A single glutamate, set in a helix, drew in loops from both chains of the starting antibody fragment. It belonged to our target, a MarR family transcriptional regulator from Clostridium. Every structure and effect that follows came from computation, and none from experiment.

The target sequence was: MNEGELLKSFMKFKGIHRRMCLNEFRKLEISKGQPKILNYLAENNGSIQKDIAQNCNIEPATVTSILATMERVGFVERRPNADDRRILNVYLTEKGKITQLKLQKAMYNIEKKCFKNFSEEEKKLIKSFFERMYNNLNEGDEATNGKTT

The starting design was: VH: QVQLQQSGPRLVRPSQTLSLTCAISGDSVSNRWVSWSWIRQSPSRGLEWLGRTYYIDEWKNDYAVSVKSRITVNPDTSRNQFTLQLNSVTPEDTALYYCARHHLSYPLDGGFYFDYWGQGTLVTVSS VL: QSALTQPASVSGSPGQSITISCTGTSSDDVNITLVNWYQQHPDKAPKVLLYEVSKRPSGVSSRFSGSKSGNTASLTISGLQAEDQADYHCSSLTSDLKVVFGGGTKLTVL

Predicted starting complex, target first:
């Protein structure tokens, strides 16, 4: 199979996968950026906005806007930090936690559908192929100019 | 330390209104991080959540479907307490009634469960 | 009808391990991942033992552990002691933010 054929196949898969994920987000009333923050807070409840921005790879001003929307719809609550009231700690609400669990299940169901009729050996192989592709792009890009080690 | 102290009558006749009060010390009934619930317990049905009240910019209520047409849970900020009113009671409403606090957002230590309970009030509905 | 099903009773001898199940019934709104366990001694209010299936609040003995499989959460008490004789209740939070309780399980220590 030629490299151009592989890229076309990947782009077709990526397109349908993204479309299915966006459909699940709509059902859960989740908007852009919120999935990353919900998942991050599920493991890092009470994080400050700076850490959310850094770990979700979202610009600080954008995180502030996304969190304001999430608070308005009841997914999170922001509280002044005990040591420095200028800093806000971000907590999942009951609604936020339930929504994150539904999101996790929806993503699992999409993954299960993706790998229908795959053997365990095939899953191990595809995992190793993604890892190799990641390493090749990370080693071979301009990041080797001292940006990536 | 949070404490919940219940009061109210222990005998109510059928068709009347059951009224109970839960006084709060060590917290505020308007604390936006928590909600205030009534729960009852009987040998036939076990523990049964009835409803809650809470304050996030305005007072809100959630009620169990089984009692929604008969129940009211009201806060009283001046006395730092909340009340249960259950209308049109029958002998099937005979139970041990508890008030309890539940978190609306994740606490730093703990989770979404009832962390403080009143002492319980056994209410008998009979003629 | 309860959305969570527990056995009515269970018994064990001191030093044994016992398990109490909590199974979601006909309701798709019950999230087994948010199951809590409460212990209740006679004439006392319930006290939380576990939350989110397996998490243990400060001060709860490590003899109490939890797990889930499919739509069933399980409370395990290891090294059973006379003081463990009590009622045990599971509960969860539904997707519309209501609380449901299981029917309760009476544990007898023989």
């Amino acid at each position: 199979m030629n490299e151009g054929e592989l890229l076309k196949s990947f782009m077709k898969f990526k397109g349908i996968h993204r479309r299915m994920c966006l459909n699940e987000f709509r059902k859960l009333e989740i908007s852009k950026g919120q999935p990353k923050i919900l998942n991050y807070l599920a493991e890092n409840n009470g994080s400050i906005q700076k850490d959310i921005a850094q770990n979700c790879n979202i610009e600080p001003a954008t995180v502030t806007s996304i969190l304001a929307t999430m608070e308005r719809v009841g997914f999170v609550e922001r509280r002044p930090n005990a040591d420095d009231r200028r800093i806000l700690n971000v907590y999942l609400t009951e609604k936020g936690k339930i929504t994150q669990l539904k999101l996790q299940k929806a993503m699992y169901n999409i993954e299960k559908k993706c790998f229908k009729n795959f053997s365990e050996e095939e899953k191990k192989l595809i995992k190793s192929f993604f890892e190799r592709m990641y390493n090749n792009l990370n080693e071979g890009d301009e990041a080797t100019n001292g940006k990536t080690t | 330390q949070v404490q919940l102290q219940q009061s109210g009558p222990r005998l109510v006749r059928p068709s009347q209104t059951l009224s109970l009060t839960c006084a709060i010390s060590g917290d505020s009934v308007s604390n936006r991080w928590v909600s205030w619930s009534w729960i009852r317990q009987s040998p036939s049905r076990g523990l049964e959540w009835l409803g809650r009240t809470y304050y996030i910019d305005e007072w809100k209520n959630d009620y169990a479907v089984s009692v929604k047409s008969r129940i009211t849970v009201n806060p009283d900020t001046s006395r730092n307490q909340f009340t249960l009113q259950l209308n049109s009671v029958t002998p099937e409403d005979t139970a041990l009634y508890y008030c309890a606090r539940h978190h609306l957002s994740y606490p730093l230590d703990g989770g979404f469960y009832f962390d403080y309970w009143g002492q319980g009030t056994l209410v008998t509905v009979s003629s | 009808q309860s959305a969570l099903t527990q056995p009515a009773s269970v018994s064990g001898s001191p030093g044994q391990s016992i398990t109490i199940s909590c199974t979601g019934t006909s309701s798709d709104d019950v999230n087994i991942t948010l199951v809590n366990w409460y212990q209740q001694h006679p004439d006392k209010a319930p006290k939380v033992l576990l939350y989110e299936v397996s998490k243990r609040p400060s001060g709860v003995s490590s003899r109490f552990s939890g797990s889930k499989s499919g739509n069933t959460a399980s409370l395990t008490i290891s090294g059973l002691q006379a003081e463990d004789q009590a009622d045990y209740h599971c509960s969860s939070l539904t997707s519309d933010l209501k609380v449901v309780f299981g029917g309760g399980t009476k544990l007898t220590v023989l």

Antibody residues carry VH or VL and are numbered sequentially along each chain; residues without that label are the target's. Our glutamate, E94, formed a salt bridge with VH R52, a hydrogen bond with VH H102 and a backbone hydrogen bond with VH L104. Each step changed the best design so far, which I will call the parent.

The first step was VH L108P, in CDR-H3, where the leucine rested against Y91. Engineered into the parent, this substitution was predicted to tighten binding greatly, and it was kept. The proline only grazed R79 and Y91, so new contacts did not explain the gain. Perhaps the loop sat more comfortably without the bulky leucine.

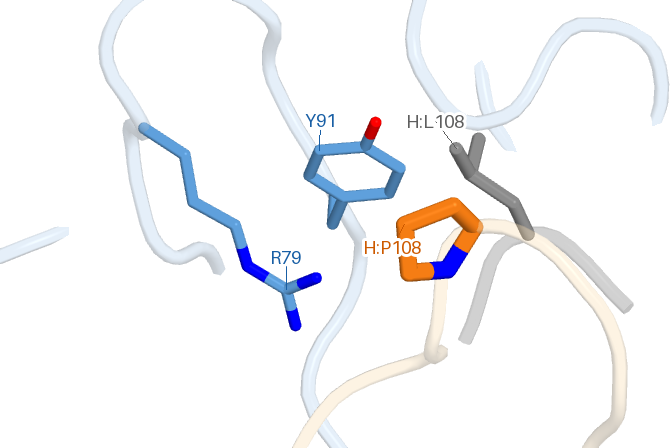
VH L108P beside R79 and Y91, with the old side chain gray, the new one orange and target residues blue. These views use one predicted model apiece and draw its polar contacts as dashes; some don't hold up in repeat predictions, and the text doesn't count them.

Next came VH Y106A. This tyrosine lay against N45, Y91, L92 and K97, with backbone hydrogen bonds to R79 and L92. For this binder, alanine was expected to hinder binding, and the parent stayed. The backbone still held L92 and now bonded to N45, but the ring's packing and the R79 bond were gone, which probably accounted for the loss.

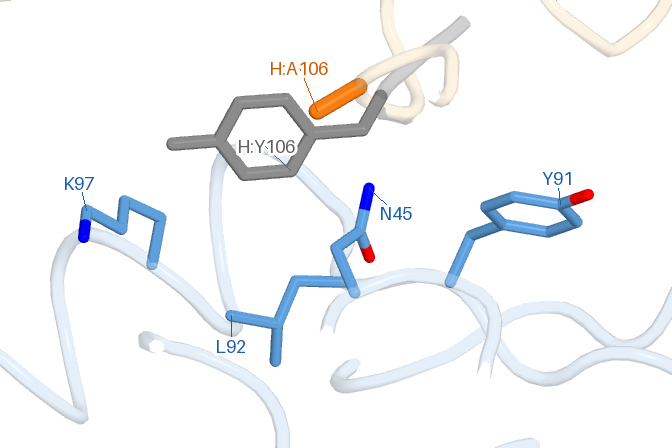
VH Y106A among N45, Y91, L92 and K97.

VH R32K replaced a CDR-H1 arginine that formed a salt bridge with E77. The computed verdict was inconsequential, and the substitution was not retained. Lysine found no lasting contact, suggesting that the bridge had contributed little.

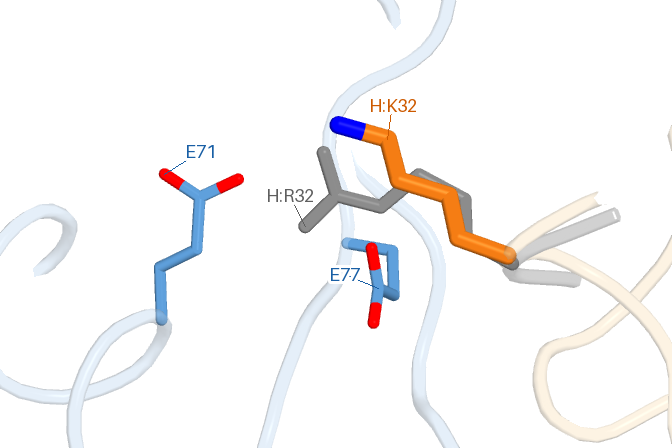
VH R32K with E71 and E77.

VH Y106H returned to the tyrosine that spanned N45, Y91, L92 and K97. The model said histidine weakened the interface severely, so it was dropped. It kept the N45 contact and the L92 backbone bond but lost the rest. A smaller, more polar ring apparently could not cover this surface, although the contacts did not explain why it fared worse than alanine.

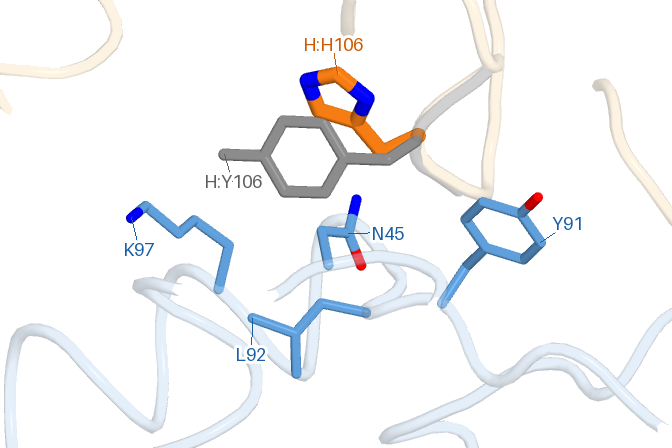
VH Y106H among N45, Y91, L92 and K97.

Next door, VH S105D changed a serine that nestled against E77 and T93 and hydrogen-bonded to R79. The predicted binding outlook was strongly negative, and serine stayed. The variant could not be placed reliably on the target, so any reason was tentative: aspartate may have brought extra bulk and a like charge too near E77.

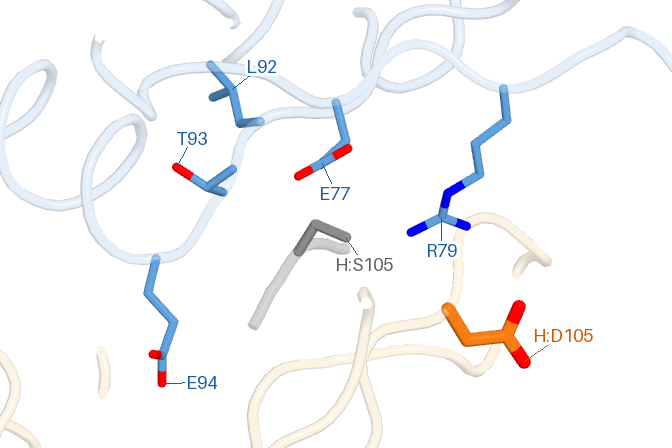
VH S105D laid onto the parent's pose, near E77, R79, T93 and E94.

The following step paired VH S105F, at that same serine, with VH F112K, at a phenylalanine lying across T93, E94 and K97. Built into the parent, the pair was predicted to loosen binding sharply and was discarded. Again, no trustworthy pose emerged. Crowding at the first position and a positive charge near K97 at the second were both plausible, but this step could not separate them.

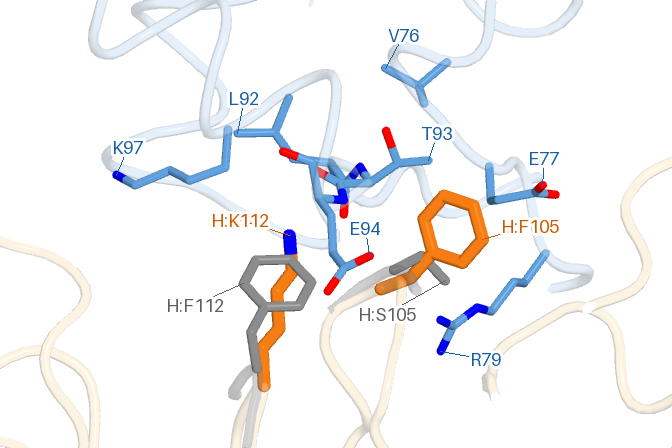
VH S105F and VH F112K laid onto the parent's pose, near E77, R79, T93, E94 and K97.

Over in CDR-L1, VL N31I replaced an asparagine that just brushed L101. For this binder, isoleucine was expected to help binding, and it joined the parent. It made no persistent contact itself, but VL V30 now met L101 and VL L93 met I98. The benefit was probably indirect, with neighbouring residues settling onto the hydrophobic face of the target's helix.

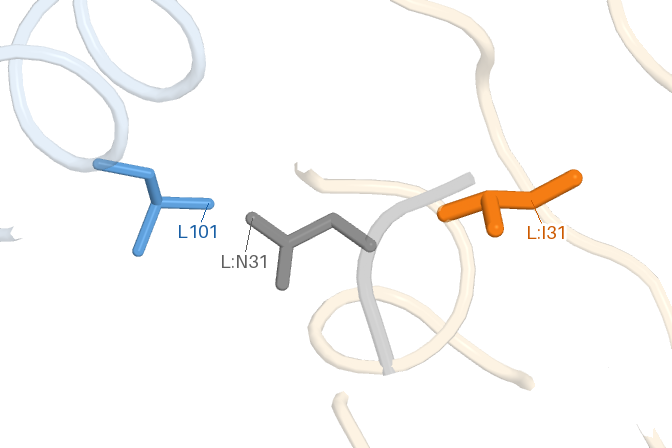
VL N31I near L101.

Then VH W33H and VH I56K came together. The tryptophan leaned on E77 and R79, while the isoleucine, in CDR-H2, had no regular contact with the target. The computed verdict was beneficial, and both were carried forward. Histidine kept the packing and added a hydrogen bond to E77; lysine only skimmed G74. A polar ring may have suited that charged patch, but neither substitution was tested alone, so neither could claim the credit.

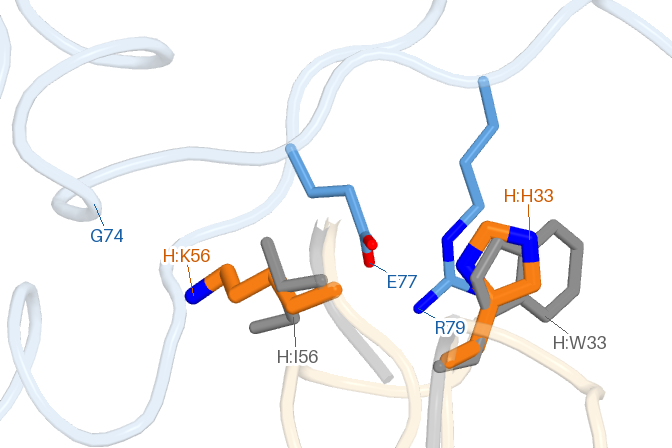
VH W33H and VH I56K with G74, E77 and R79.

VL T33D altered a threonine that sat against L101. The model said the interface was about as strong as before, and the parent stood. Aspartate still touched L101, and VL S95 gained a hydrogen bond to K102. Either short side chain seemed able to supply this contact.

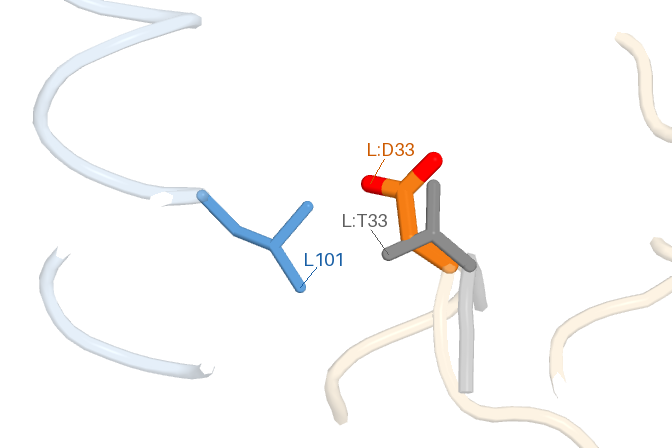
VL T33D beside L101.

VH S105F then came on its own, at a serine that now hydrogen-bonded to both E77 and R79 while touching T93. The modelled binding outlook was strongly negative, so it was set aside. Phenylalanine pressed against E77, R79, Y91 and T93, but the serine's bonds vanished, VH H33 lost its bond to E77, and VH Y106 let go of R79 and Y91. The large ring apparently disrupted a polar network that added packing could not replace.

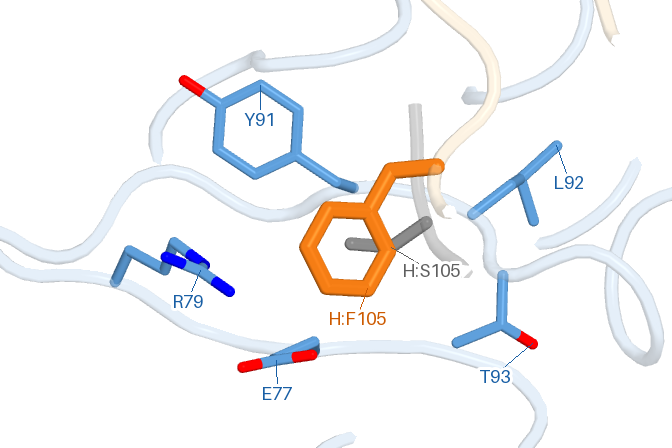
VH S105F among E77, R79, Y91, L92 and T93.

VH Y106A was repeated in the current parent, where the tyrosine still covered N45, Y91, L92 and K97. Introduced here, it was again predicted to loosen binding and was not kept. Alanine offered only backbone bonds to N45 and L92. VH P108 closed on Y91 and VL E52 formed a salt bridge with K97, but these evidently did not make up for the ring.

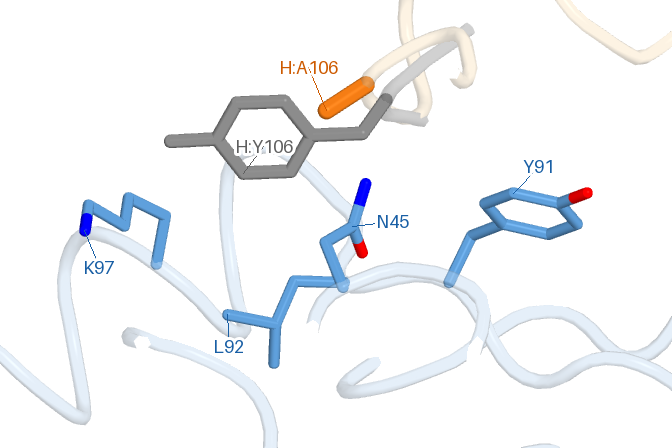
VH Y106A with N45, Y91, L92 and K97.

VH P107T changed the adjacent proline, which made only glancing contact with R79 and Y91. For this binder, threonine was expected to hinder binding badly, and proline remained. The new residue touched the same partners just as lightly, so contacts offered little explanation. The proline's restricted backbone may have held CDR-H3 in its binding shape.

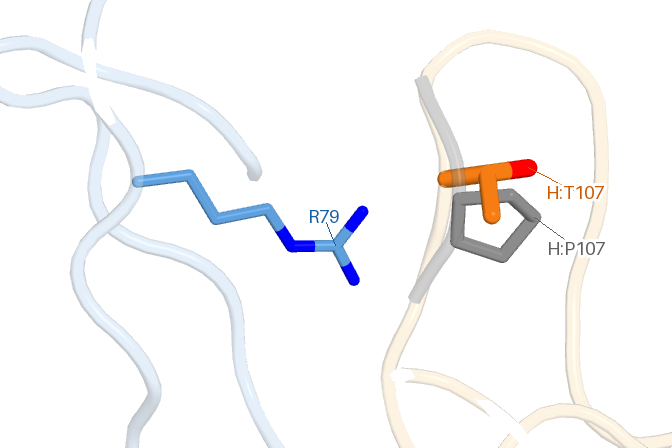
VH P107T near R79.

In CDR-L3, VL L97N replaced a leucine lying along E94 and K95. The computed verdict was detrimental, leaving the parent in place. Asparagine scarcely reached E94, K95 and I98, and the bond from VH H102 to E94 disappeared. Even charged residues have hydrocarbon stems, and leucine probably covered those better than a polar amide could.

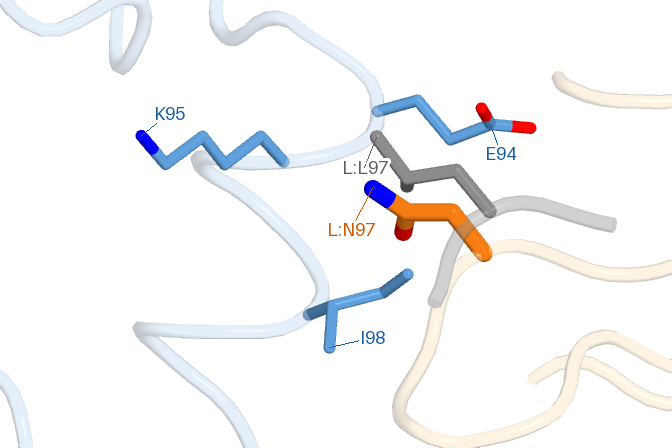
VL L97N beside E94, K95 and I98.

VH F112N changed only the phenylalanine resting on T93, E94 and K97. The model said this weakened the interface greatly, and it was rejected. Asparagine touched and hydrogen-bonded to E94 but gave up T93 and K97, while VH H102 lost its own bond to E94. A new hydrogen bond seemed a poor trade for a broad aromatic surface.

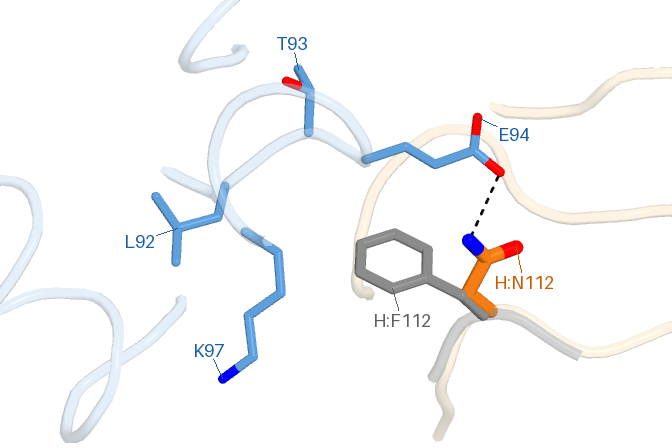
VH F112N among L92, T93, E94 and K97.

VH P108D revisited the proline that lightly touched R79 and Y91. The predicted binding outlook was neutral, so the parent kept proline. Aspartate hydrogen-bonded to Y91, while VH Y106 lost its packing there, perhaps an even exchange. This suggested that the earlier gain owed more to removing leucine than to any special property of proline.

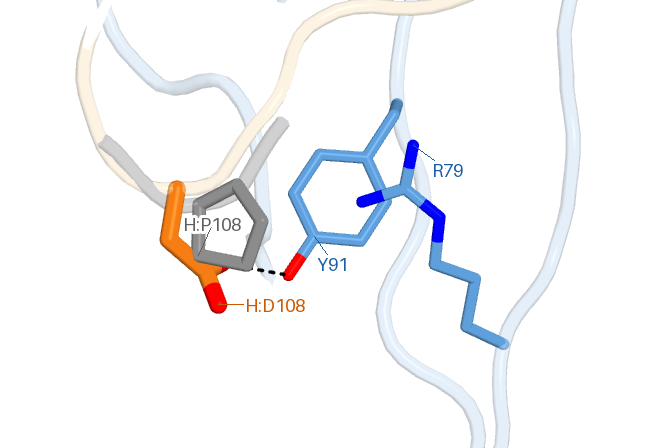
VH P108D beside R79 and Y91.

VL L34I and VL L93P were made together, where the first leucine contacted K97 and L101 and the second E94 and I98. Engineered into the parent, they were predicted to loosen binding, and neither was adopted. Isoleucine retained only L101 and proline only I98, and E94 lost its links to VH R52 and VH H102. These leucines may have helped seat the antibody around the glutamate, though their separate roles remained unknown.

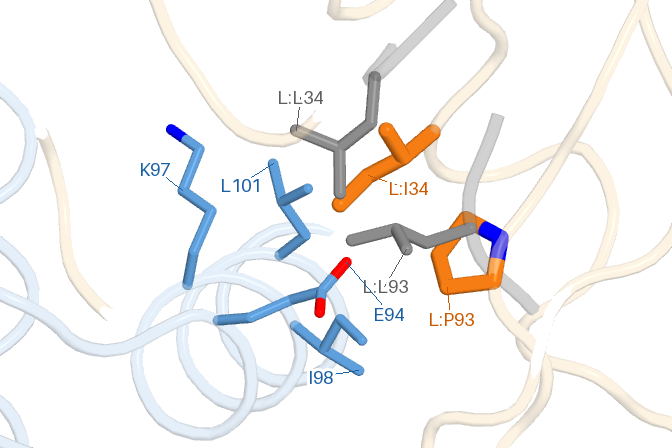
VL L34I and VL L93P with E94, K97, I98 and L101.

The best design overall therefore carried VH L108P, VH W33H, VH I56K and VL N31I, and its predicted binding was far better than that of the start.

Its sequence was: VH: QVQLQQSGPRLVRPSQTLSLTCAISGDSVSNRHVSWSWIRQSPSRGLEWLGRTYYKDEWKNDYAVSVKSRITVNPDTSRNQFTLQLNSVTPEDTALYYCARHHLSYPPDGGFYFDYWGQGTLVTVSS VL: QSALTQPASVSGSPGQSITISCTGTSSDDVIITLVNWYQQHPDKAPKVLLYEVSKRPSGVSSRFSGSKSGNTASLTISGLQAEDQADYHCSSLTSDLKVVFGGGTKLTVL

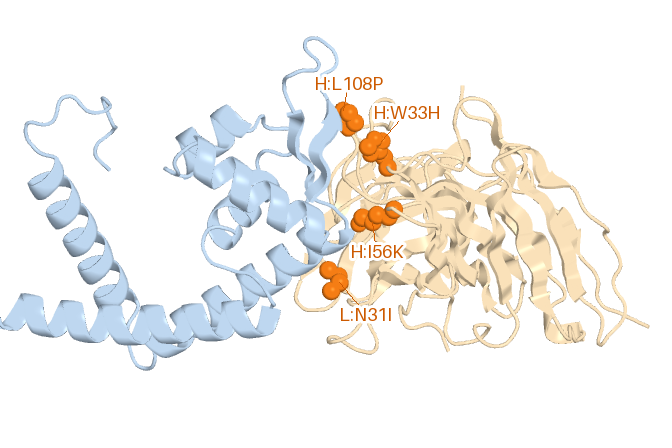
The whole final complex, with the target pale blue, the binder pale orange and side chains that differ from the start as orange spheres.

So what did this target want from a binder? The predictions favored a CDR-H3 with a small, neutral hydrogen-bonding residue at VH S105, beside E77 and R79, and large aromatic rings at VH Y106 and VH F112. They favored proline at VH 107, and proline or aspartate over leucine at VH 108. The best models held E94 with VH R52, VH H102 and the VH L104 backbone, and set the polar ring of VH H33 against E77. Along the helix they preferred hydrophobic side chains, with VL L34, VL L93 and VL L97 in contact and VL I31 nearby, while VH 32 and VL 33 tolerated the substitutions tried. They argued against adding bulk or negative charge at VH 105, shrinking either CDR-H3 ring, making VL 97 polar, or disturbing the bonds around that central glutamate.